Shaping a nanobody against a PqqD family chaperone

A site made of strands beside helices poses a mixed chemical problem: a binder has to cover greasy side chains without leaving backbone groups or nearby charges stripped of water and unpaired. Here that surface belonged to a PqqD family peptide modification chaperone from an unclassified Sphingomonas, possibly one domain of it. All structures, and all effects on binding, were computed rather than measured.

Target sequence: MFVRSPSALWTELDGQFMLMNIENGSYYEMAGIGGAIWQMLETPQSEAELIEAILSRYDVERDQCTRDVRAFLDKLVATHVVTEQPDSAGTTAPPAG

Starting nanobody: DVQLVESGGGLVQPGGSLRLSCAASGRTSSIVFMGWFRQAPGKAREFVVAILGNGRTLDAVSLEGRFTISRDNAKNTVYLQINSLRPEDTAVYYCASALRSGRRGYFPVEGDLYWGQGTLVTVSS

Modelled complex:
Amino acid sequence: MFVRSPSALWTELDGQFMLMNIENGSYYEMAGIGGAIWQMLETPQSEAELIEAILSRYDVERDQCTRDVRAFLDKLVATHVVTEQPDSAGTTAPPAG
Amino acid sequence: DVQLVESGGGLVQPGGSLRLSCAASGRTSSIVFMGWFRQAPGKAREFVVAILGNGRTLDAVSLEGRFTISRDNAKNTVYLQINSLRPEDTAVYYCASALRSGRRGYFPVEGDLYWGQGTLVTVSS
Repeated sequence: MFVRSPSALWTELDGQFMLMNIENGSYYEMAGIGGAIWQMLETPQSEAELIEAILSRYDVERDQCTRDVRAFLDKLVATHVVTEQPDSAGTTAPPAG
Repeated sequence: DVQLVESGGGLVQPGGSLRLSCAASGRTSSIVFMGWFRQAPGKAREFVVAILGNGRTLDAVSLEGRFTISRDNAKNTVYLQINSLRPEDTAVYYCASALRSGRRGYFPVEGDLYWGQGTLVTVSS
């Protein structure tokens, strides 16, 4: 699951999204499908949910979409505007260690 | 590629008001937004308020509207009006500016963020 960080400040201007991590001052721009993904992350989303939503709304190749969405999410996590959380599947997790 | 110079800081009494200025020079036509951050002694830098190129403003909800940003496009200058000053507002106030890269694509593009040197505001009786 991916969730927006509370430290992310964002806005939209002319179809372009601008993100700032207010904790470190990092600034990013994105548009198009990247903006759509950002909007979907208003609620927690898995990578698979994001890929399927993009494929249902846009005419893009599945393999390319998968690579791009994963790279995009990796970028957002690395910049601390999104955090990756493990899915809770109801299965007992092993102890840390 | 953009230079920011803050001014207007100083010593003020609680309940008073102060107006800070930030003059931008350089590639000012690429500015997407300008804004203000502050850093109190021993605390992390925090966002205060920003104004976008189209004139819309964004402010930190925790500051409850006591901080107002405005812009003079002819001078490439933004102003921070600080009202009802409290001792907790004592901080170095930094101007920041983000410049549009012009790219449009899937991925986030790291943009250029520029900072001024800061101006000190001290609120004390």

Numbering ran sequentially along each chain, without an antibody scheme. Each variant was made from the running best, initially the starting nanobody, and its changes were kept only if it became the new running best.

Changing phenylalanine 107 to lysine and proline 108 to isoleucine, in the binder's CDR3 loop, was predicted to preserve binding. Phe107 had rested against the target's helical Asp68, Ala71 and Phe72, whereas lysine only grazed the surface. Ile108 kept most of proline's partners, and a new salt bridge from binder Arg100 to target Asp14 may have offered compensation.

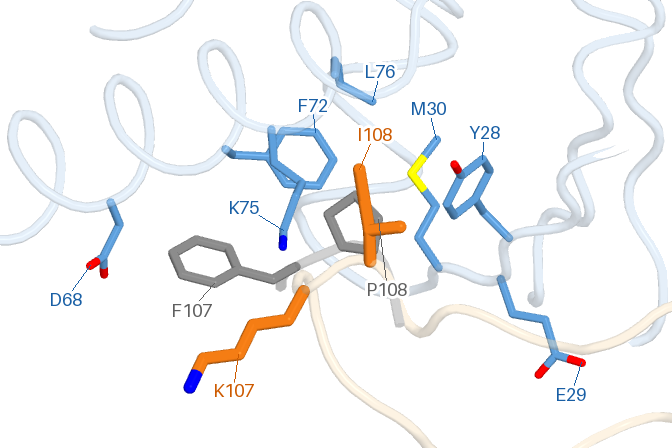
Phenylalanine 107 to lysine and proline 108 to isoleucine, with old side chains gray, new ones orange, and target residues including Tyr28 and Phe72 blue. Here and below, any dashes link polar atoms that lie close in one sampled model; the discussion ignores those that don't recur across predictions.

Proline 108 to valine alone left predicted binding about the same. Valine met the same target residues, Tyr28, Met30, Phe72 and Lys75, suggesting that this patch did not require proline's rigid ring.

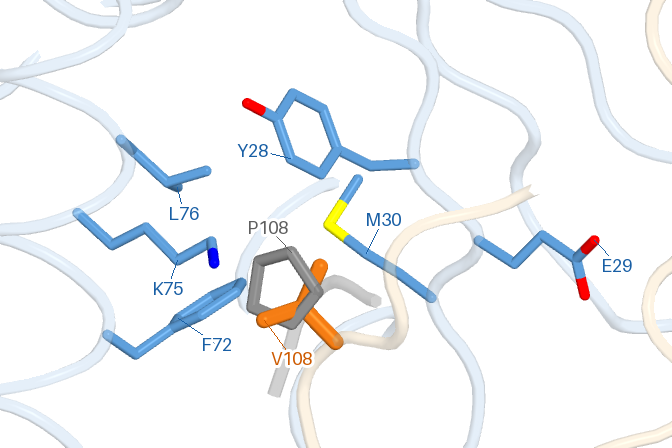
Proline 108 to valine beside target Tyr28, Met30, Phe72 and Lys75.

In CDR1, phenylalanine 33 to tyrosine was predicted to make little difference. The ring stayed on target Met20 and Tyr27 and added a hydrogen bond to the backbone of Gly25. Such a bond may merely repay the cost of taking a hydroxyl out of water.

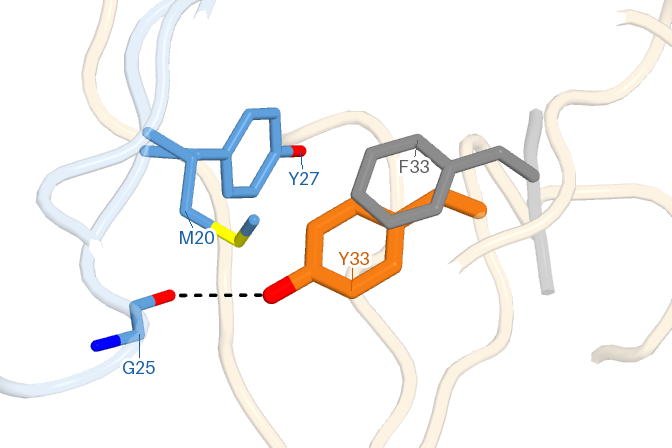
Phenylalanine 33 to tyrosine near target Met20, Gly25 and Tyr27.

Phenylalanine 107 to tyrosine with leucine 113 to tyrosine, both in CDR3, was predicted to maintain binding. Leu113 had covered target Met20, Gly25 and Tyr27, but the variant could not be placed reliably, so what either tyrosine did remained unknown.

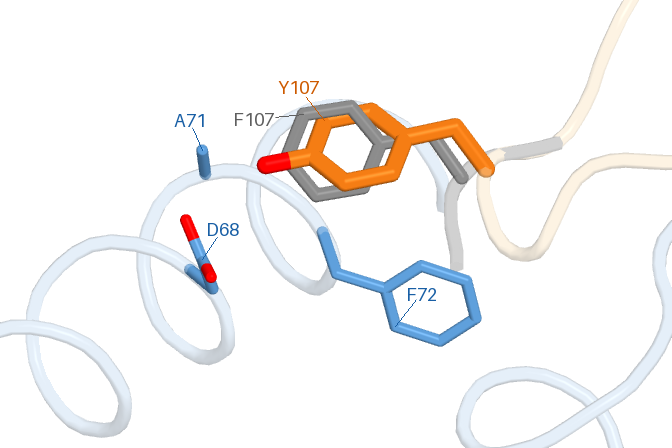
Phenylalanine 107 to tyrosine with target Asp68, Ala71 and Phe72.

Combining phenylalanine 33 to alanine with glycine 111 to leucine was predicted to impair binding. Both original residues had engaged target Tyr27, Phe33 by packing and CDR3's Gly111 through a backbone hydrogen bond. No dependable structure emerged, though losing a ring or crowding that backbone pairing could each have been costly.

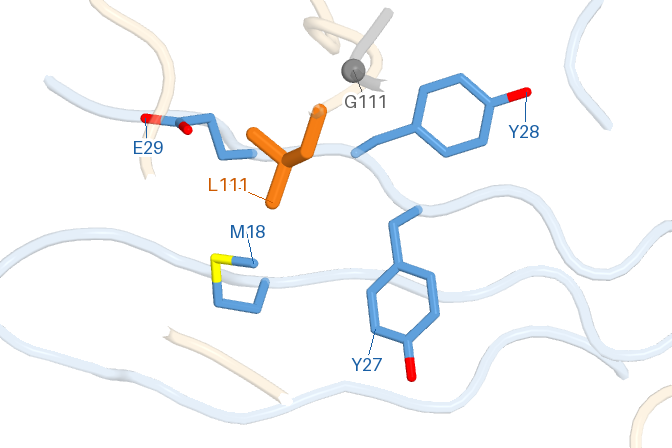
Glycine 111 to leucine with target Met18, Tyr27, Tyr28 and Glu29.

With aspartate 112 to asparagine, predicted binding held steady. Either side chain at this CDR3 position only brushed target Tyr27, so the charge probably mattered little.

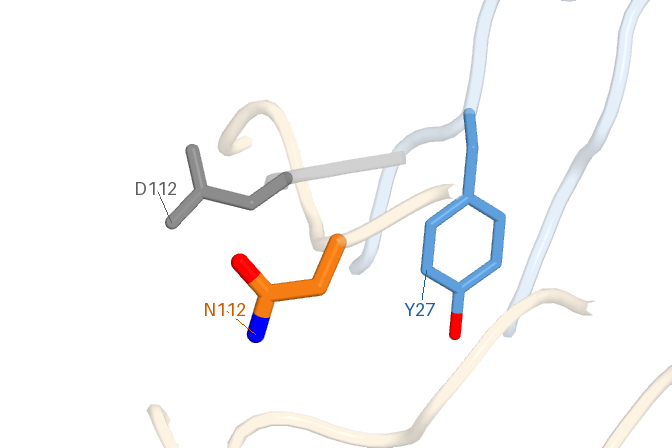
Aspartate 112 to asparagine beside target Tyr27.

Proline 108 to tyrosine together with leucine 113 to histidine was predicted to improve binding, and this variant became the running best. Tyr108 lay against target Tyr28, Phe72 and Lys75, whose rings and long aliphatic stem suit an aromatic partner. His113 traded leucine's contacts for target Ser26. Meanwhile binder Phe107 gained the target's helical Gly34 and Ile37, and binder Tyr106 formed a backbone hydrogen bond with target Ile33. The loop may have seated better, but neither change could be credited alone.

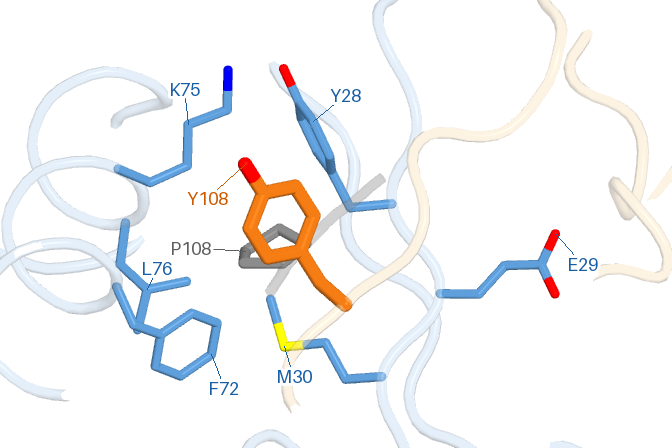
Proline 108 to tyrosine among target Tyr28, Met30, Phe72 and Lys75.

Serine 101 to aspartate and valine 109 to lysine, both in CDR3, were predicted to impair binding severely. Ser101 had hydrogen-bonded to target Glu29, and Val109 had paired with its backbone. The new arrangement was uncertain, but aspartate may have repelled the glutamate, and lysine favors a strand conformation less than valine does.

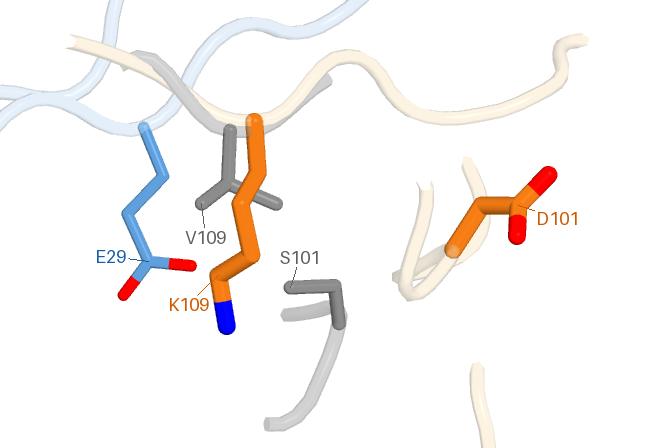
Serine 101 to aspartate and valine 109 to lysine around target Glu29.

A variant carrying tyrosine 106 to lysine, aspartate 112 to tyrosine and histidine 113 to phenylalanine was predicted to improve binding and took over as the running best. The binder shifted on the target. Position 106 exchanged backbone bonds to target Ile33 and Gly34 for a salt bridge with Asp68. Phe113 covered target Met20, a good nonpolar match, and paired with the backbone of Gly25, while Tyr112 made only glancing contact. Binder Glu110 also gained a salt bridge to target Lys75, so the benefit could have had several sources.

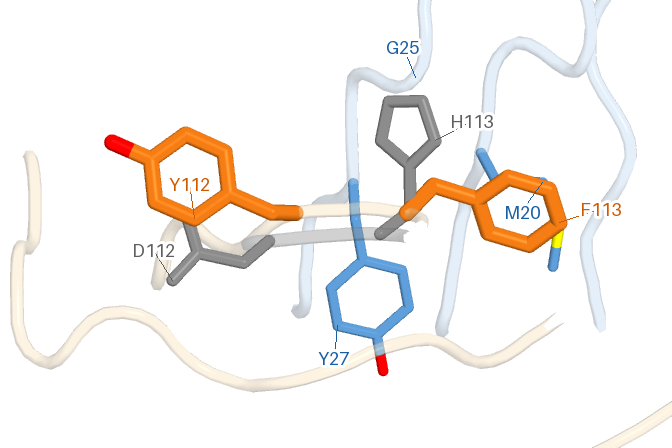
Histidine 113 to phenylalanine and aspartate 112 to tyrosine near target Met20, Gly25 and Tyr27, with the old binder laid onto the new pose.

Valine 32 to threonine in CDR1, paired with valine 109 to isoleucine, was predicted to improve binding, and both were carried forward. Threonine, similar to valine in shape, stayed on target Tyr27 while its hydroxyl allowed a hydrogen bond to Glu29. Ile109 retained the backbone bond to that same glutamate. The added bond was a plausible cause, though it was not tested separately.

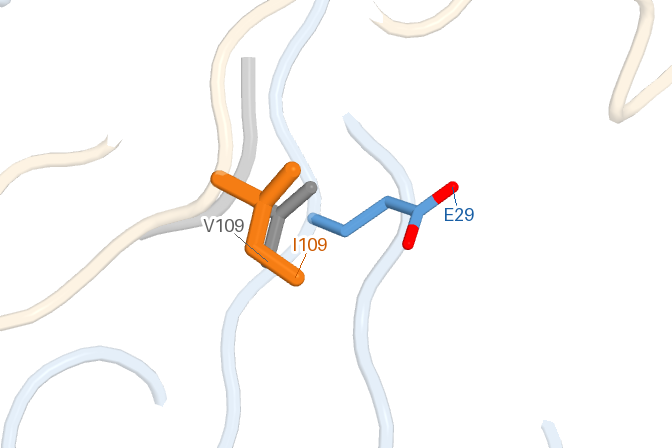
Valine 109 to isoleucine beside target Glu29.

For alanine 98 to isoleucine with arginine 100 to glycine, in CDR3, the prediction was impaired binding. Ile98 simply kept alanine's contact with target Tyr27. Glycine gave up arginine's salt bridge to target Glu29, and binder Thr32 lost its bond there too, which suggested a penalty for depriving that carboxylate of partners.

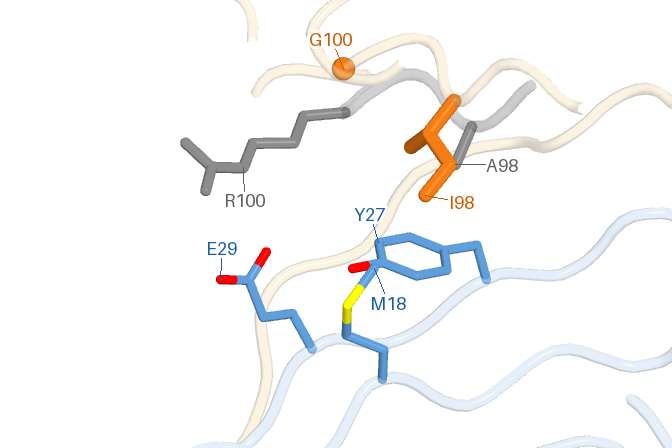
Alanine 98 to isoleucine and arginine 100 to glycine near target Met18, Tyr27 and Glu29.

Phenylalanine 33 to tyrosine, tried again on the altered binder, was predicted to improve binding and entered the running best. By now Phe33 scarcely reached target Tyr27, whereas tyrosine settled against Met18, and the binder's framework Phe47 gained target Thr11. The same change had been neutral earlier, perhaps because phenylalanine was then already well packed.

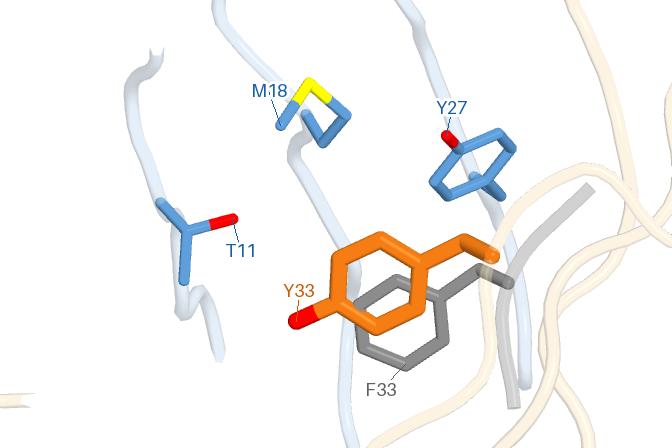
Phenylalanine 33 to tyrosine with target Thr11, Met18 and Tyr27.

Together, leucine 52 to asparagine in CDR2, isoleucine 109 to arginine and phenylalanine 113 to histidine were predicted to impair binding greatly. Leu52 had covered target Leu13, and Phe113 had covered Met20 and Tyr27. Without a trustworthy structure, lost nonpolar packing was only a possible explanation, and histidine at 113 had been acceptable in an earlier setting.

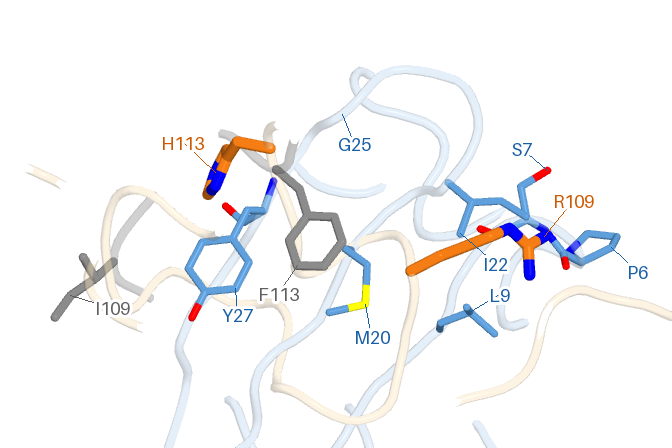
Phenylalanine 113 to histidine and isoleucine 109 to arginine, laid onto the earlier pose, with target Met20, Ile22, Gly25 and Tyr27.

Phenylalanine 107 to isoleucine, tyrosine 112 to phenylalanine and phenylalanine 113 to leucine were predicted to impair binding sharply. Phe107 had come to occupy a pocket between the target's helices, lined by Ile33, Gly34, Ile37, Asp68, Val69 and Phe72. Isoleucine no longer reached Ile37, Asp68 or Val69. Since binder positions 112 and 113 kept their contacts, an underfilled pocket seemed the likeliest cause.

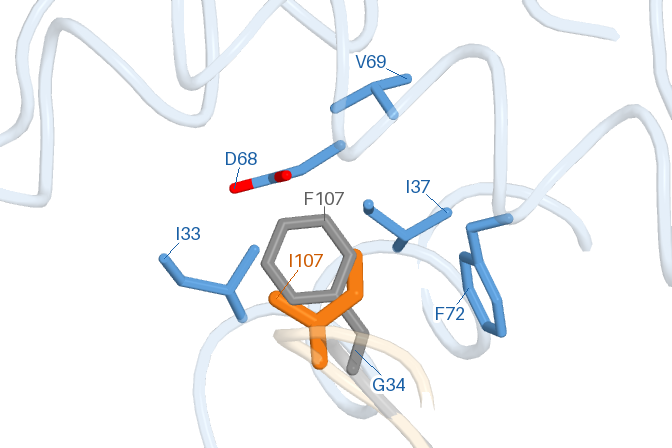
Phenylalanine 107 to isoleucine among target Ile33, Ile37, Val69 and Phe72.

When phenylalanine 107 to alanine accompanied glycine 111 to threonine, predicted binding was heavily impaired. The complex could not be modelled with confidence. A methyl group could hardly have filled the helical pocket, and threonine may have disturbed the backbone pairing with target Tyr27.

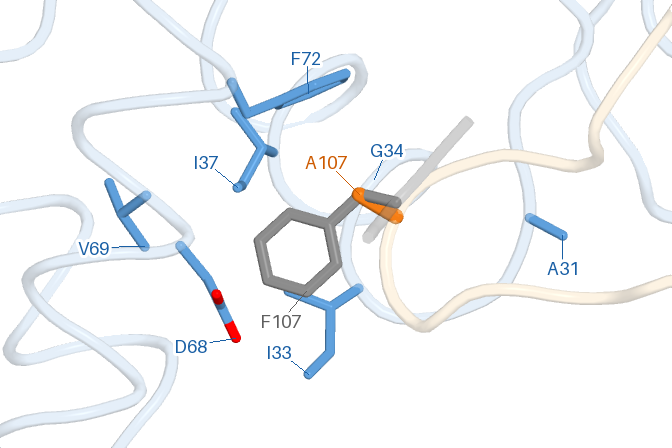
Phenylalanine 107 to alanine with target Ile33, Ile37, Val69 and Phe72.

Leucine 52 to valine, lysine 106 to histidine and phenylalanine 113 to glutamate were predicted to impair binding by a wide margin. The original residues had touched target Leu13, Asp68 and the Met20 patch, respectively. The new contacts were unresolved, but a carboxylate would probably have been a poor cover for target Met20 and Tyr27.

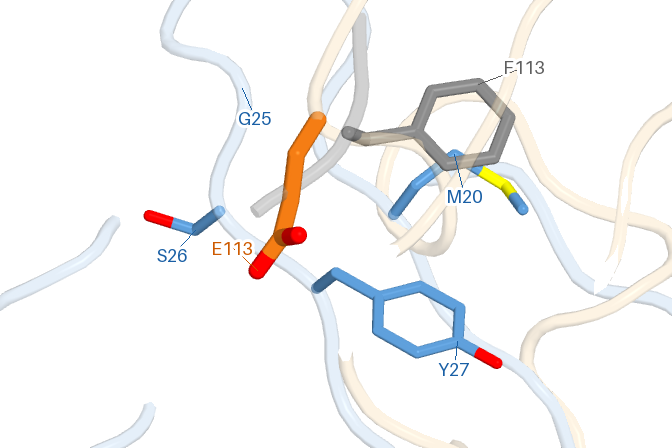
Phenylalanine 113 to glutamate, laid onto the earlier pose, near target Met20, Gly25 and Tyr27.

Changing lysine 106 to isoleucine, phenylalanine 107 to valine and isoleucine 109 to valine was predicted to impair binding strongly. Ile106 still touched target Asp68, and Val109 held the backbone bond to Glu29. Val107, however, retained only Asp68 and Phe72 of the target's pocket, again pointing to a side chain too short for it.

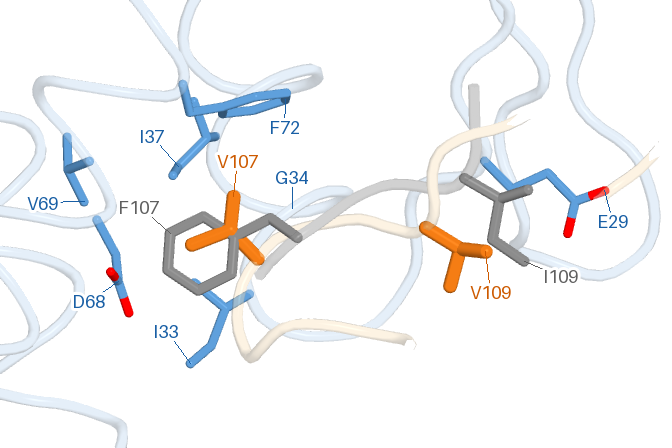
Phenylalanine 107 to valine and isoleucine 109 to valine with target Glu29, Ile37, Asp68 and Phe72.

Phenylalanine 107 to tyrosine with glycine 111 to serine was predicted to impair binding severely. Tyrosine kept the pocket contacts and serine kept the backbone bond to target Tyr27, so the local contacts did not explain the result. Elsewhere, binder Thr32, Tyr33 and Leu58 lost their respective interactions with target Glu29, Met18 and Thr11. A buried hydroxyl or the extra bulk at 111 may have nudged the binder aside.

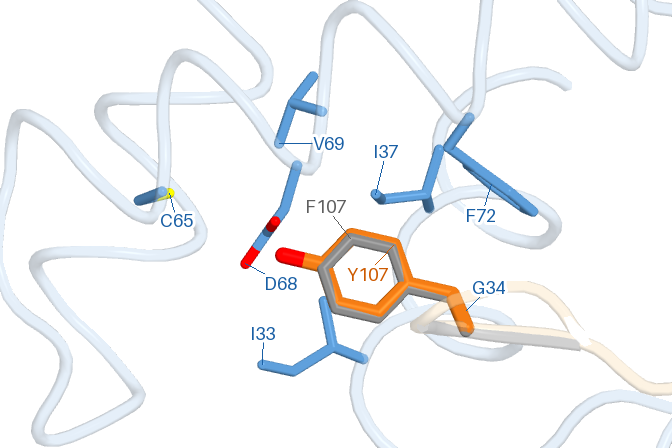
Phenylalanine 107 to tyrosine among target Ile33, Ile37, Cys65, Val69 and Phe72.

The best design overall was the one completed by the second change of phenylalanine 33 to tyrosine. It differed from the start by Thr32, Tyr33, Lys106, Tyr108, Ile109, Tyr112 and Phe113, had a confidently modelled interface, and was predicted to bind far better.

Final sequence: DVQLVESGGGLVQPGGSLRLSCAASGRTSSITYMGWFRQAPGKAREFVVAILGNGRTLDAVSLEGRFTISRDNAKNTVYLQINSLRPEDTAVYYCASALRSGRRGKFYIEGYFYWGQGTLVTVSS

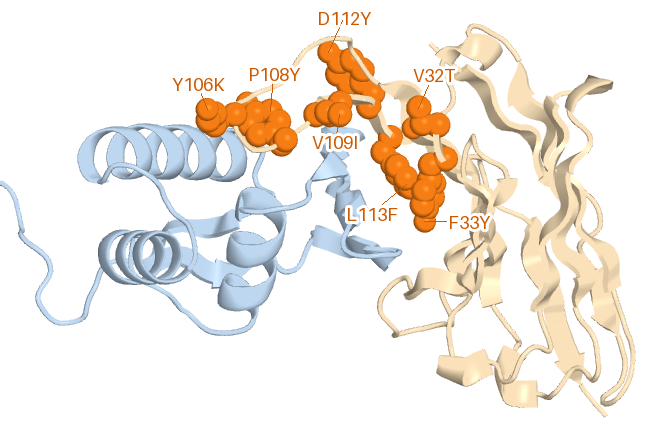
The final complex, with the target pale blue, the binder pale orange, and side chains that differ from the start as orange spheres.

The predictions favored a binder whose CDR3 paired with a target strand, through backbone bonds from positions 109, 111 and 113 to target Glu29, Tyr27 and Gly25. Around that pairing they favored rings: Phe107 between the target's helices, Tyr108 against target Tyr28 and Phe72, and Phe113 over target Met20. Polar partners met the target's charges, with binder Thr32 and Arg100 at Glu29, Glu110 at Lys75, Arg56 at Asp14, and Lys106 beside Asp68. Binder Tyr33, Phe37, Phe47, Leu52 and Leu58 covered the largely nonpolar face of the target's strands.

The features to avoid were less certain, because every predicted loss involved several changes. Once Phe107 was seated in its pocket, every variant replacing it fared much worse, although lysine and tyrosine had been tolerated earlier. The predictions also disfavored variants that added a side chain at 111, put a positive charge at 109 or a negative one at 101 or 113, or removed Arg100. They favored keeping phenylalanine at 107, a branched nonpolar residue at 109, glycine at 111, and hydrogen-bond donors around the target's Glu29.